The binder covered a mostly helical surface of an N-acetyltransferase family protein from Bacillaceae: one helix with the loop leading into it, and a neighbouring helix bearing positive charges. No binder described here was made or assayed; all structures and effects on binding are computed predictions.

Target sequence: MSVYVSQKSNGKGIGSTLLQHLIEVSEKNGYWMLQGGIFPENTRSLLLHKKCGFREVGRRERIGKMDGVWRDTILVERRSSKVGIT

Starting antibody Fv, heavy and light chains: VH: QVQLKESGPGLVAPSQSLSITCTVSGFLLTSSIVNWIRQPPGKGLEWLGMIFPLGGTLYNSALKSRLSITKDNSKSQVFLKMNSLQTDDTARYYCARIDVSTRTGDALDYWGQGTLVTVSA VL: DIQMTQTTSSLSASLGDRVTISCRASHDIFDDLNWYQQKPDGTLKLLIYYADNLHSGVPSRFSGSGSGTDYSLTISNLEQEDVATYFCQQNLDVTRTFGGGTKLEIK

In silico complex, binder last:
Amino acid sequence: MSVYVSQKSNGKGIGSTLLQHLIEVSEKNGYWMLQGGIFPENTRSLLLHKKCGFREVGRRERIGKMDGVWRDTILVERRSSKVGIT
Amino acid sequence: QVQLKESGPGLVAPSQSLSITCTVSGFLLTSSIVNWIRQPPGKGLEWLGMIFPLGGTLYNSALKSRLSITKDNSKSQVFLKMNSLQTDDTARYYCARIDVSTRTGDALDYWGQGTLVTVSA
Amino acid sequence: DIQMTQTTSSLSASLGDRVTISCRASHDIFDDLNWYQQKPDGTLKLLIYYADNLHSGVPSRFSGSGSGTDYSLTISNLEQEDVATYFCQQNLDVTRTFGGGTKLEIK
């Protein structure tokens, strides 16, 4: 069971505290996986997710078109150590 | 009206435990993150830890072994416990909130007045 | 662990002055920087969040600026009520850290 979360490149997305709160809520609701797509230039969000236990899975090339430009995203994910163990 | 107020013992002997209560009003503990911060006399601010709406906690790693943060949502109270007090734990202790629904990010948007705790024999 | 430095610990100015208080982070904090005001009685209030956003109810003579590792709080047209100690604080790390504070006095 997983939940997909999308992050924008504007630099004012989710903070570290709210991301930790999302993790807490997701585990309480039985989700064992959180995934997100982060624009490569959003270095703040990439660092923030890494500090909260997400790992970079890979870069998805030109996966969507926004404002006339094809955009890459970095796929990040966090596997819960508490939910979905057996 | 959002308010936080700390209540503590004032004076505590070394090696004993500190217990401080933060009583909140004007918001729910189920929708806010409450932080504890201290300030030794004449010094700066030191973050101690926080408690999340669902009861999870994070602590300052340097102090983690001595700290416990708990709460009672129905009484609108958050509790700080610190074990093995020493004289350098003398400080003004504050509680402050982060509102999970606000656009102020992770900022501590409202603070209690703080309560002075002196650790002295 | 991100260290926050306010090299000026104490600052004296006249009413009506424009005052700038500096804050430096040991690492890029991507504008994840707040400013707090501590009055002489010890009470604390949020002034600025995300480097340059004014908190509700804060006078417009306060402003924040900066990026990367270097940030500033500016008070234009200094008033007597602005006598306080000003702290910067970063939120990029889960462990919050504060600058050492800058005490502002009138004359």

Residues are numbered sequentially along each chain, not by an antibody convention. At the start, heavy CDR-H2 lay along the first helix, from target Thr17 to Lys28, and heavy Asp106 bonded to target Ser16 and Thr17. The light chain reached Ser16 and Thr17 as well as the second helix, around Arg44 and Lys51. Each variant was compared with the parent sequence, the best design up to that point.

## Variant 1: light 94

Light Val94 to Leu, in CDR-L3, was predicted to strengthen binding. Valine had only grazed target Ser16 and Gln20, whereas leucine settled against Ser16 and Thr17, probably because its longer side chain spanned the gap. Heavy Met50 also gained contact with Thr17, while light Arg96 lost its hydrogen bond there. Leu94 entered the parent sequence.

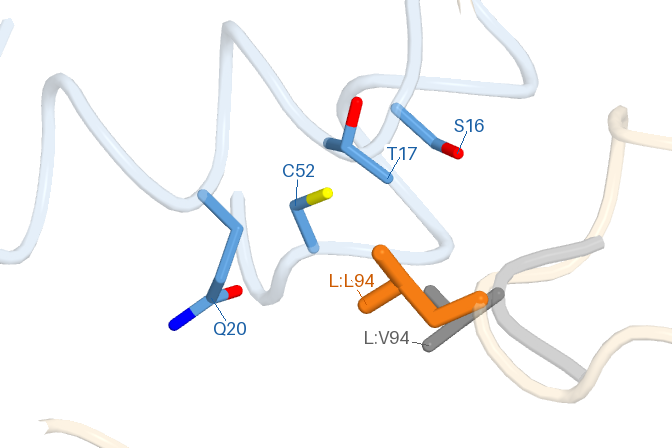
Light Val94 to Leu beside target Ser16, Thr17, Gln20 and Cys52, with the old side chain gray, the new orange and the target blue. Dashes in these pictures mark polar contacts in a single prediction; the text goes by what most predictions agree on, which may be fewer bonds.

## Variant 2: heavy 106

Heavy Asp106 to Leu, in CDR-H3, was predicted to be deleterious. Aspartate had hydrogen-bonded to the backbone and side chains of target Ser16 and Thr17. Leucine rested against Thr17 and Leu18 but could make none of those bonds. A carboxylate suits the exposed backbone amides at the start of a helix, which likely explains the cost. Asp106 stayed.

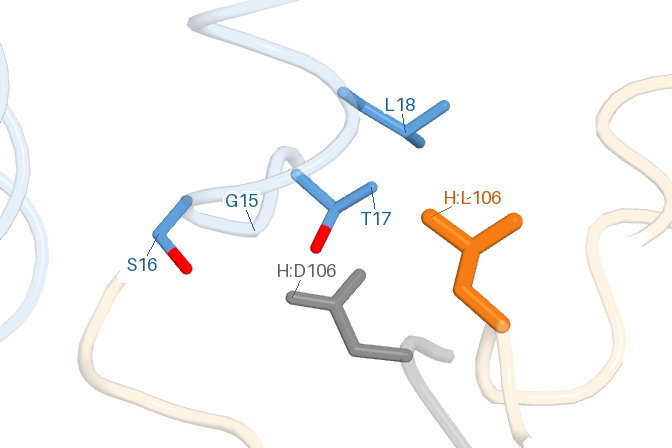
Heavy Asp106 to Leu with target Gly15, Ser16, Thr17 and Leu18.

## Variant 3: light 30

Light Phe30 to Met, in CDR-L1, was predicted to weaken binding. The ring had lain across target Thr43, Arg44 and Leu47; methionine reached Arg44 and Leu47 alone. A flat aromatic face may suit the arginine better than a flexible chain does. The mutation was dropped.

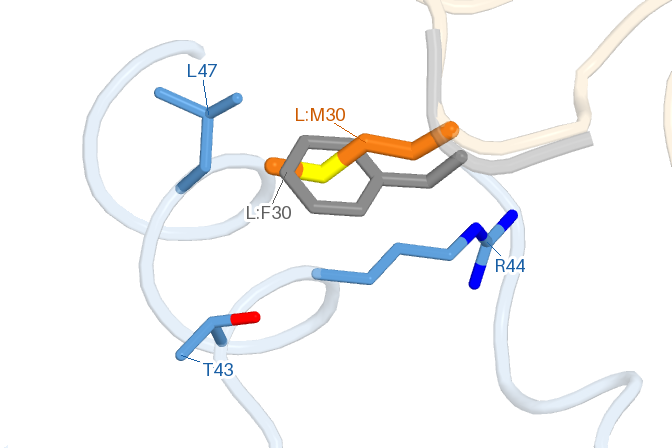
Light Phe30 to Met with target Thr43, Arg44 and Leu47.

## Variant 4: heavy 52, light 30 and 50

Heavy Phe52 to Lys, light Phe30 to Ala and light Tyr50 to Gln were together predicted to be strongly deleterious. In the parent sequence, Phe52 covered target Thr17, Gln20 and His21, Phe30 met the second helix, and Tyr50 leaned on Lys12. The variant could not be placed reliably, so its contacts are unknown. Losing these rings plausibly removed much packing surface, but no single mutation can be blamed. None was kept.

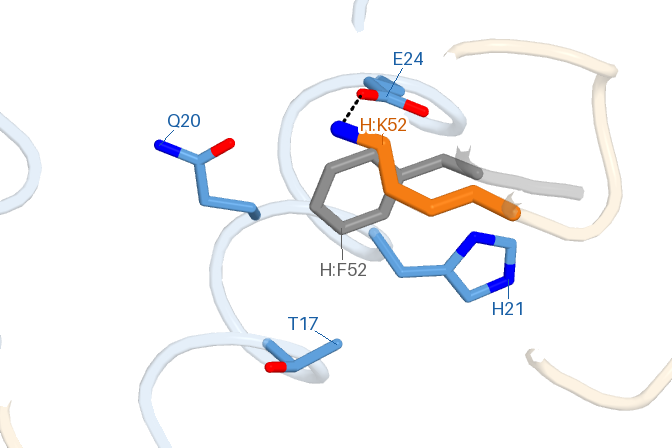
Heavy Phe52 to Lys with target Thr17, Gln20, His21 and Glu24.

## Variant 5: heavy 56 and 58, light 30

Heavy Gly56 to Thr, heavy Leu58 to Ile and light Phe30 to Tyr were jointly predicted to be beneficial. Threonine kept glycine's backbone hydrogen bond to target Glu24 and added packing and a side-chain hydrogen bond. Ile58, like leucine, hardly reached Gln20, and Tyr30 retained Arg44 while losing Thr43 and Leu47. The hydroxyl offered to Glu24 is a plausible source of the gain, though it was not isolated. All three mutations were carried forward.

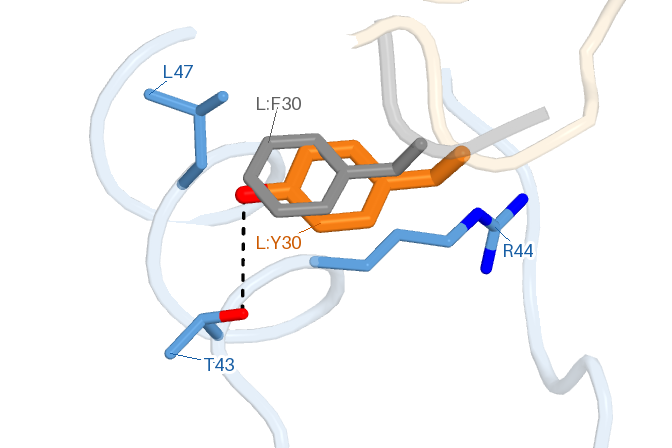
Light Phe30 to Tyr with target Thr43, Arg44 and Leu47.

## Variant 6: heavy 54 and 102, light 92

Combining heavy Leu54 to Ile, heavy Thr102 to Gly and light Leu92 to Met was predicted to weaken binding greatly. Leu54 had nestled among target Glu24, Val25 and Lys28, Thr102 had touched Leu18, and Leu92 had met Leu48 while its backbone bonded to Ser16. No trustworthy binding arrangement emerged, leaving the cause unresolved. The parent sequence stood.

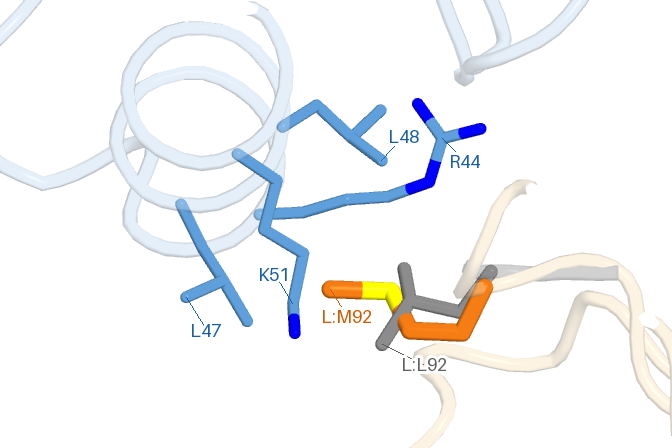
Light Leu92 to Met, overlaid on the parent's pose, with target Arg44, Leu47, Leu48 and Lys51.

## Variant 7: heavy 55 and 56, light 91

Heavy Gly55 to Phe, heavy Thr56 to Leu and light Asn91 to Ser were predicted to be neutral as a set. Backbone hydrogen bonds survived, from 55 and 56 to target Glu24 and from 91 to Ser16. Leu56 gave up threonine's side-chain bond to Glu24 but reached Gln20. That bond was therefore perhaps dispensable, or its loss was offset. The set was not adopted.

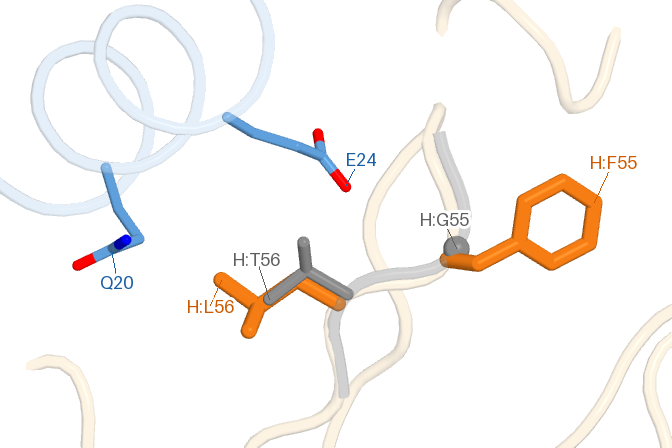
Heavy Thr56 to Leu and Gly55 to Phe with target Gln20 and Glu24.

## Variant 8: light 94

Light Leu94 to Gly was predicted to be deleterious. Leucine's contacts with target Ser16, Thr17 and Gln20 gave way to a backbone hydrogen bond to Ser16, and neighbouring light Asp93 lost its salt bridge to target Lys51. Together with the valine comparison, this suggests that the position needs enough bulk to reach the helix. Leu94 remained.

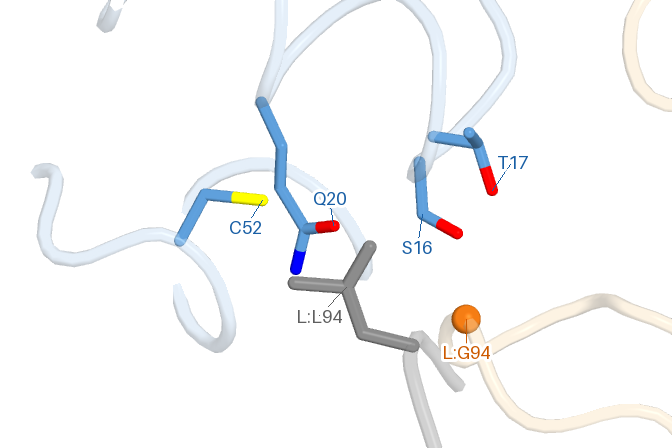
Light Leu94 to Gly with target Ser16, Thr17, Gln20 and Cys52.

## Variant 9: light 93

Light Asp93 to Val, in CDR-L3, was predicted to leave binding about the same. Valine still lay against target Lys51 but could not form aspartate's salt bridge. Exposed charge pairs often contribute little, since water competes for both partners, and that may apply here. Asp93 was retained.

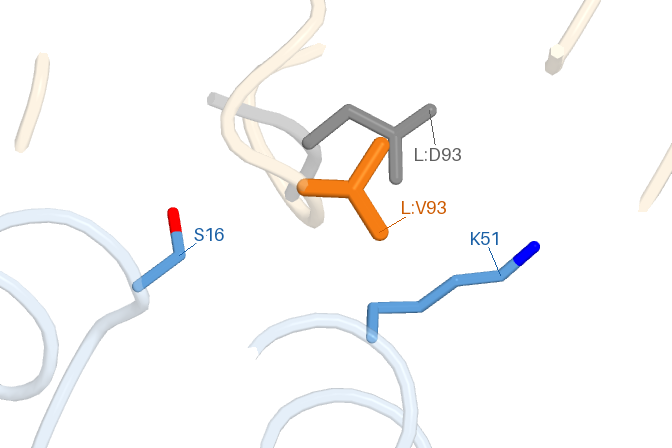
Light Asp93 to Val with target Ser16 and Lys51.

## Variant 10: light 91

Light Asn91 to Val, also in CDR-L3, was predicted to strengthen binding. Both residues bonded to target Ser16 through their backbone, and the variant lost backbone bonds from heavy Gly55 to Glu24 and light Leu92 to Ser16. The contacts do not explain the gain, although valine might support the loop's shape. Val91 joined the parent sequence.

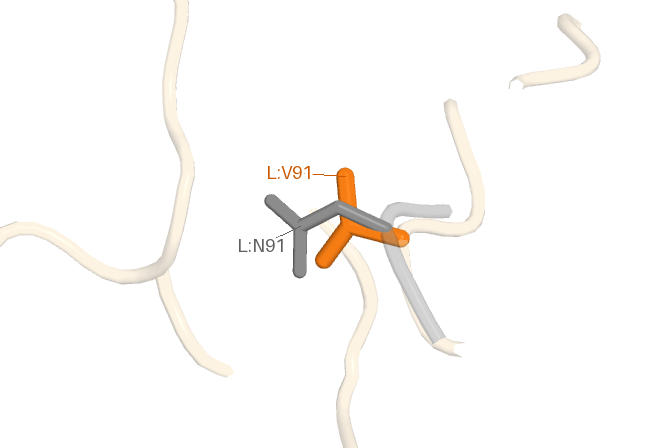
Light Asn91 to Val, with no target residue near enough to draw.

## Variant 11: heavy 54, light 30 and 50

Heavy Leu54 to Lys, light Tyr30 to Phe and light Tyr50 to Asp were together predicted to weaken binding. Lys54 kept target Glu24 and Lys28 but lost the hydrophobic Val25. Phe30 traded Thr43 for a backbone bond to Lys12, and Asp50 replaced ring packing on Lys12 with a salt bridge. Placing a positive charge near Lys28 may have hurt, but the effects cannot be separated. All were discarded.

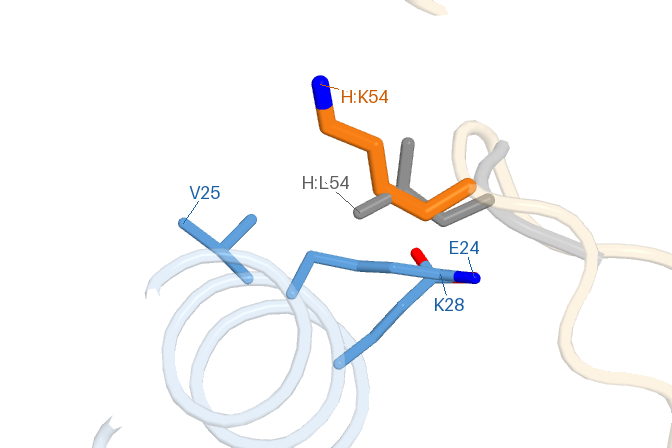
Heavy Leu54 to Lys with target Glu24, Val25 and Lys28.

## Variant 12: heavy 54 and 106, light 32

The combination of heavy Leu54 to Phe, heavy Asp106 to Glu and light Asp32 to Glu was predicted to be deleterious. Phe54 added contact with target His21, Glu106 preserved the bonds to Ser16 and Thr17, and Glu32 kept the salt bridge to Arg44. These contacts offer no explanation; the larger side chains may have fitted with more strain. The parent sequence was unchanged.

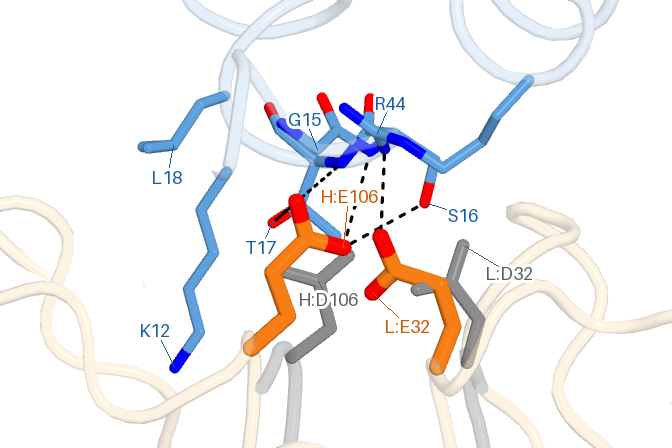
Heavy Asp106 to Glu and light Asp32 to Glu with target Lys12, Gly15 to Leu18, and Arg44.

## Variant 13: heavy 103

For heavy Arg103 to Pro, in CDR-H3, the predicted effect was neutral. Neither residue engaged the target consistently. Nearby, heavy Gly105 gained a backbone bond to target Thr17 while Asp106 lost its bond to the Ser16 backbone, possibly an even exchange. Arg103 stayed.

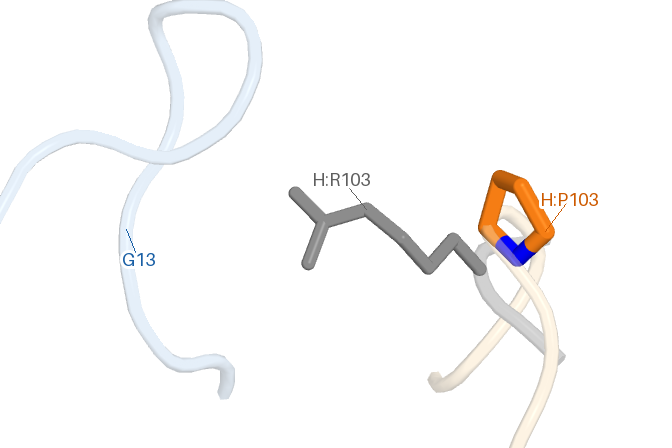
Heavy Arg103 to Pro near target Gly13.

## Variant 14: heavy 105

Heavy Gly105 to Asn was predicted to make little difference. Glycine had no lasting contact, whereas asparagine touched target Leu18 and bonded through its backbone to Thr17. However, heavy Met50 and Asp106 lost packing against Thr17, and Asp106 its bond to the Ser16 backbone, so gains and losses may have cancelled. Gly105 was kept.

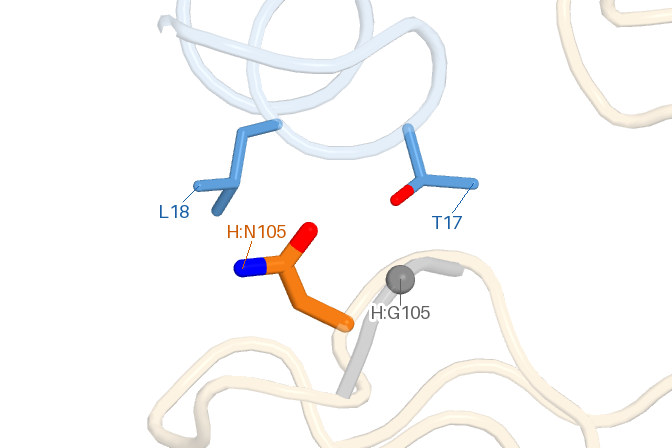
Heavy Gly105 to Asn, with the parent overlaid on the new pose, beside target Thr17 and Leu18.

## Variant 15: heavy 105, light 30 and 31

Heavy Gly105 to Thr, light Tyr30 to Phe and light Asp31 to Asn were collectively predicted to be neutral. Thr105 merely brushed target Thr17, and Asn31 stayed as marginal to Lys12 as aspartate had been. Phe30 held Thr43 and Arg44 and added a backbone bond to Lys12, suggesting that either ring could serve. None was carried forward.

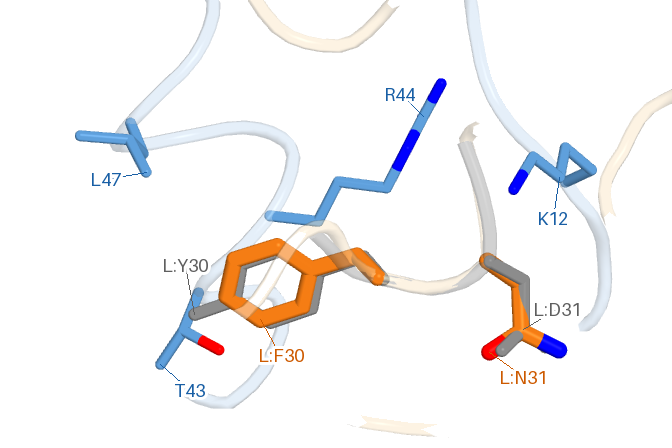
Light Tyr30 to Phe and Asp31 to Asn with target Lys12, Thr43, Arg44 and Leu47.

## What this target wants

The best design was variant 10, carrying heavy Thr56 and Ile58 and light Tyr30, Val91 and Leu94. It was predicted to bind far more strongly than the start, with moderate confidence in the modelled interface.

Final sequence: VH: QVQLKESGPGLVAPSQSLSITCTVSGFLLTSSIVNWIRQPPGKGLEWLGMIFPLGTTIYNSALKSRLSITKDNSKSQVFLKMNSLQTDDTARYYCARIDVSTRTGDALDYWGQGTLVTVSA VL: DIQMTQTTSSLSASLGDRVTISCRASHDIYDDLNWYQQKPDGTLKLLIYYADNLHSGVPSRFSGSGSGTDYSLTISNLEQEDVATYFCQQVLDLTRTFGGGTKLEIK

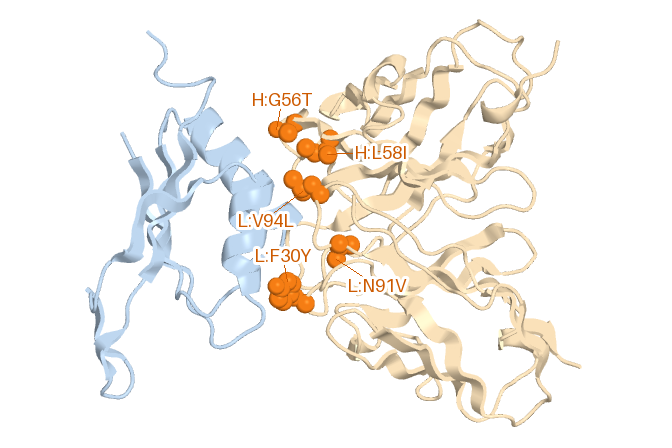
The final complex, target pale blue and binder pale orange, with side chains that differ from the start as orange spheres.

The predictions favor anchoring target Ser16 and Thr17 with aspartate at heavy 106 and leucine at light 94. They also favor an aromatic ring at light 30 against Arg44, and valine at light 91 for reasons that remain unclear. Evidence from grouped mutations more tentatively supports heavy Phe52 and Leu54 along the first helix, heavy Thr56 at Glu24, light Tyr50 at Lys12 and light Asp32 at Arg44. Light 93 and heavy 103 and 105 tolerated the substitutions tried.

The predictions argue against a hydrophobic replacement for heavy Asp106, a smaller side chain at light 94, and stripping away the aromatic rings. Extra contacts or a new salt bridge did not by themselves guarantee stronger predicted binding.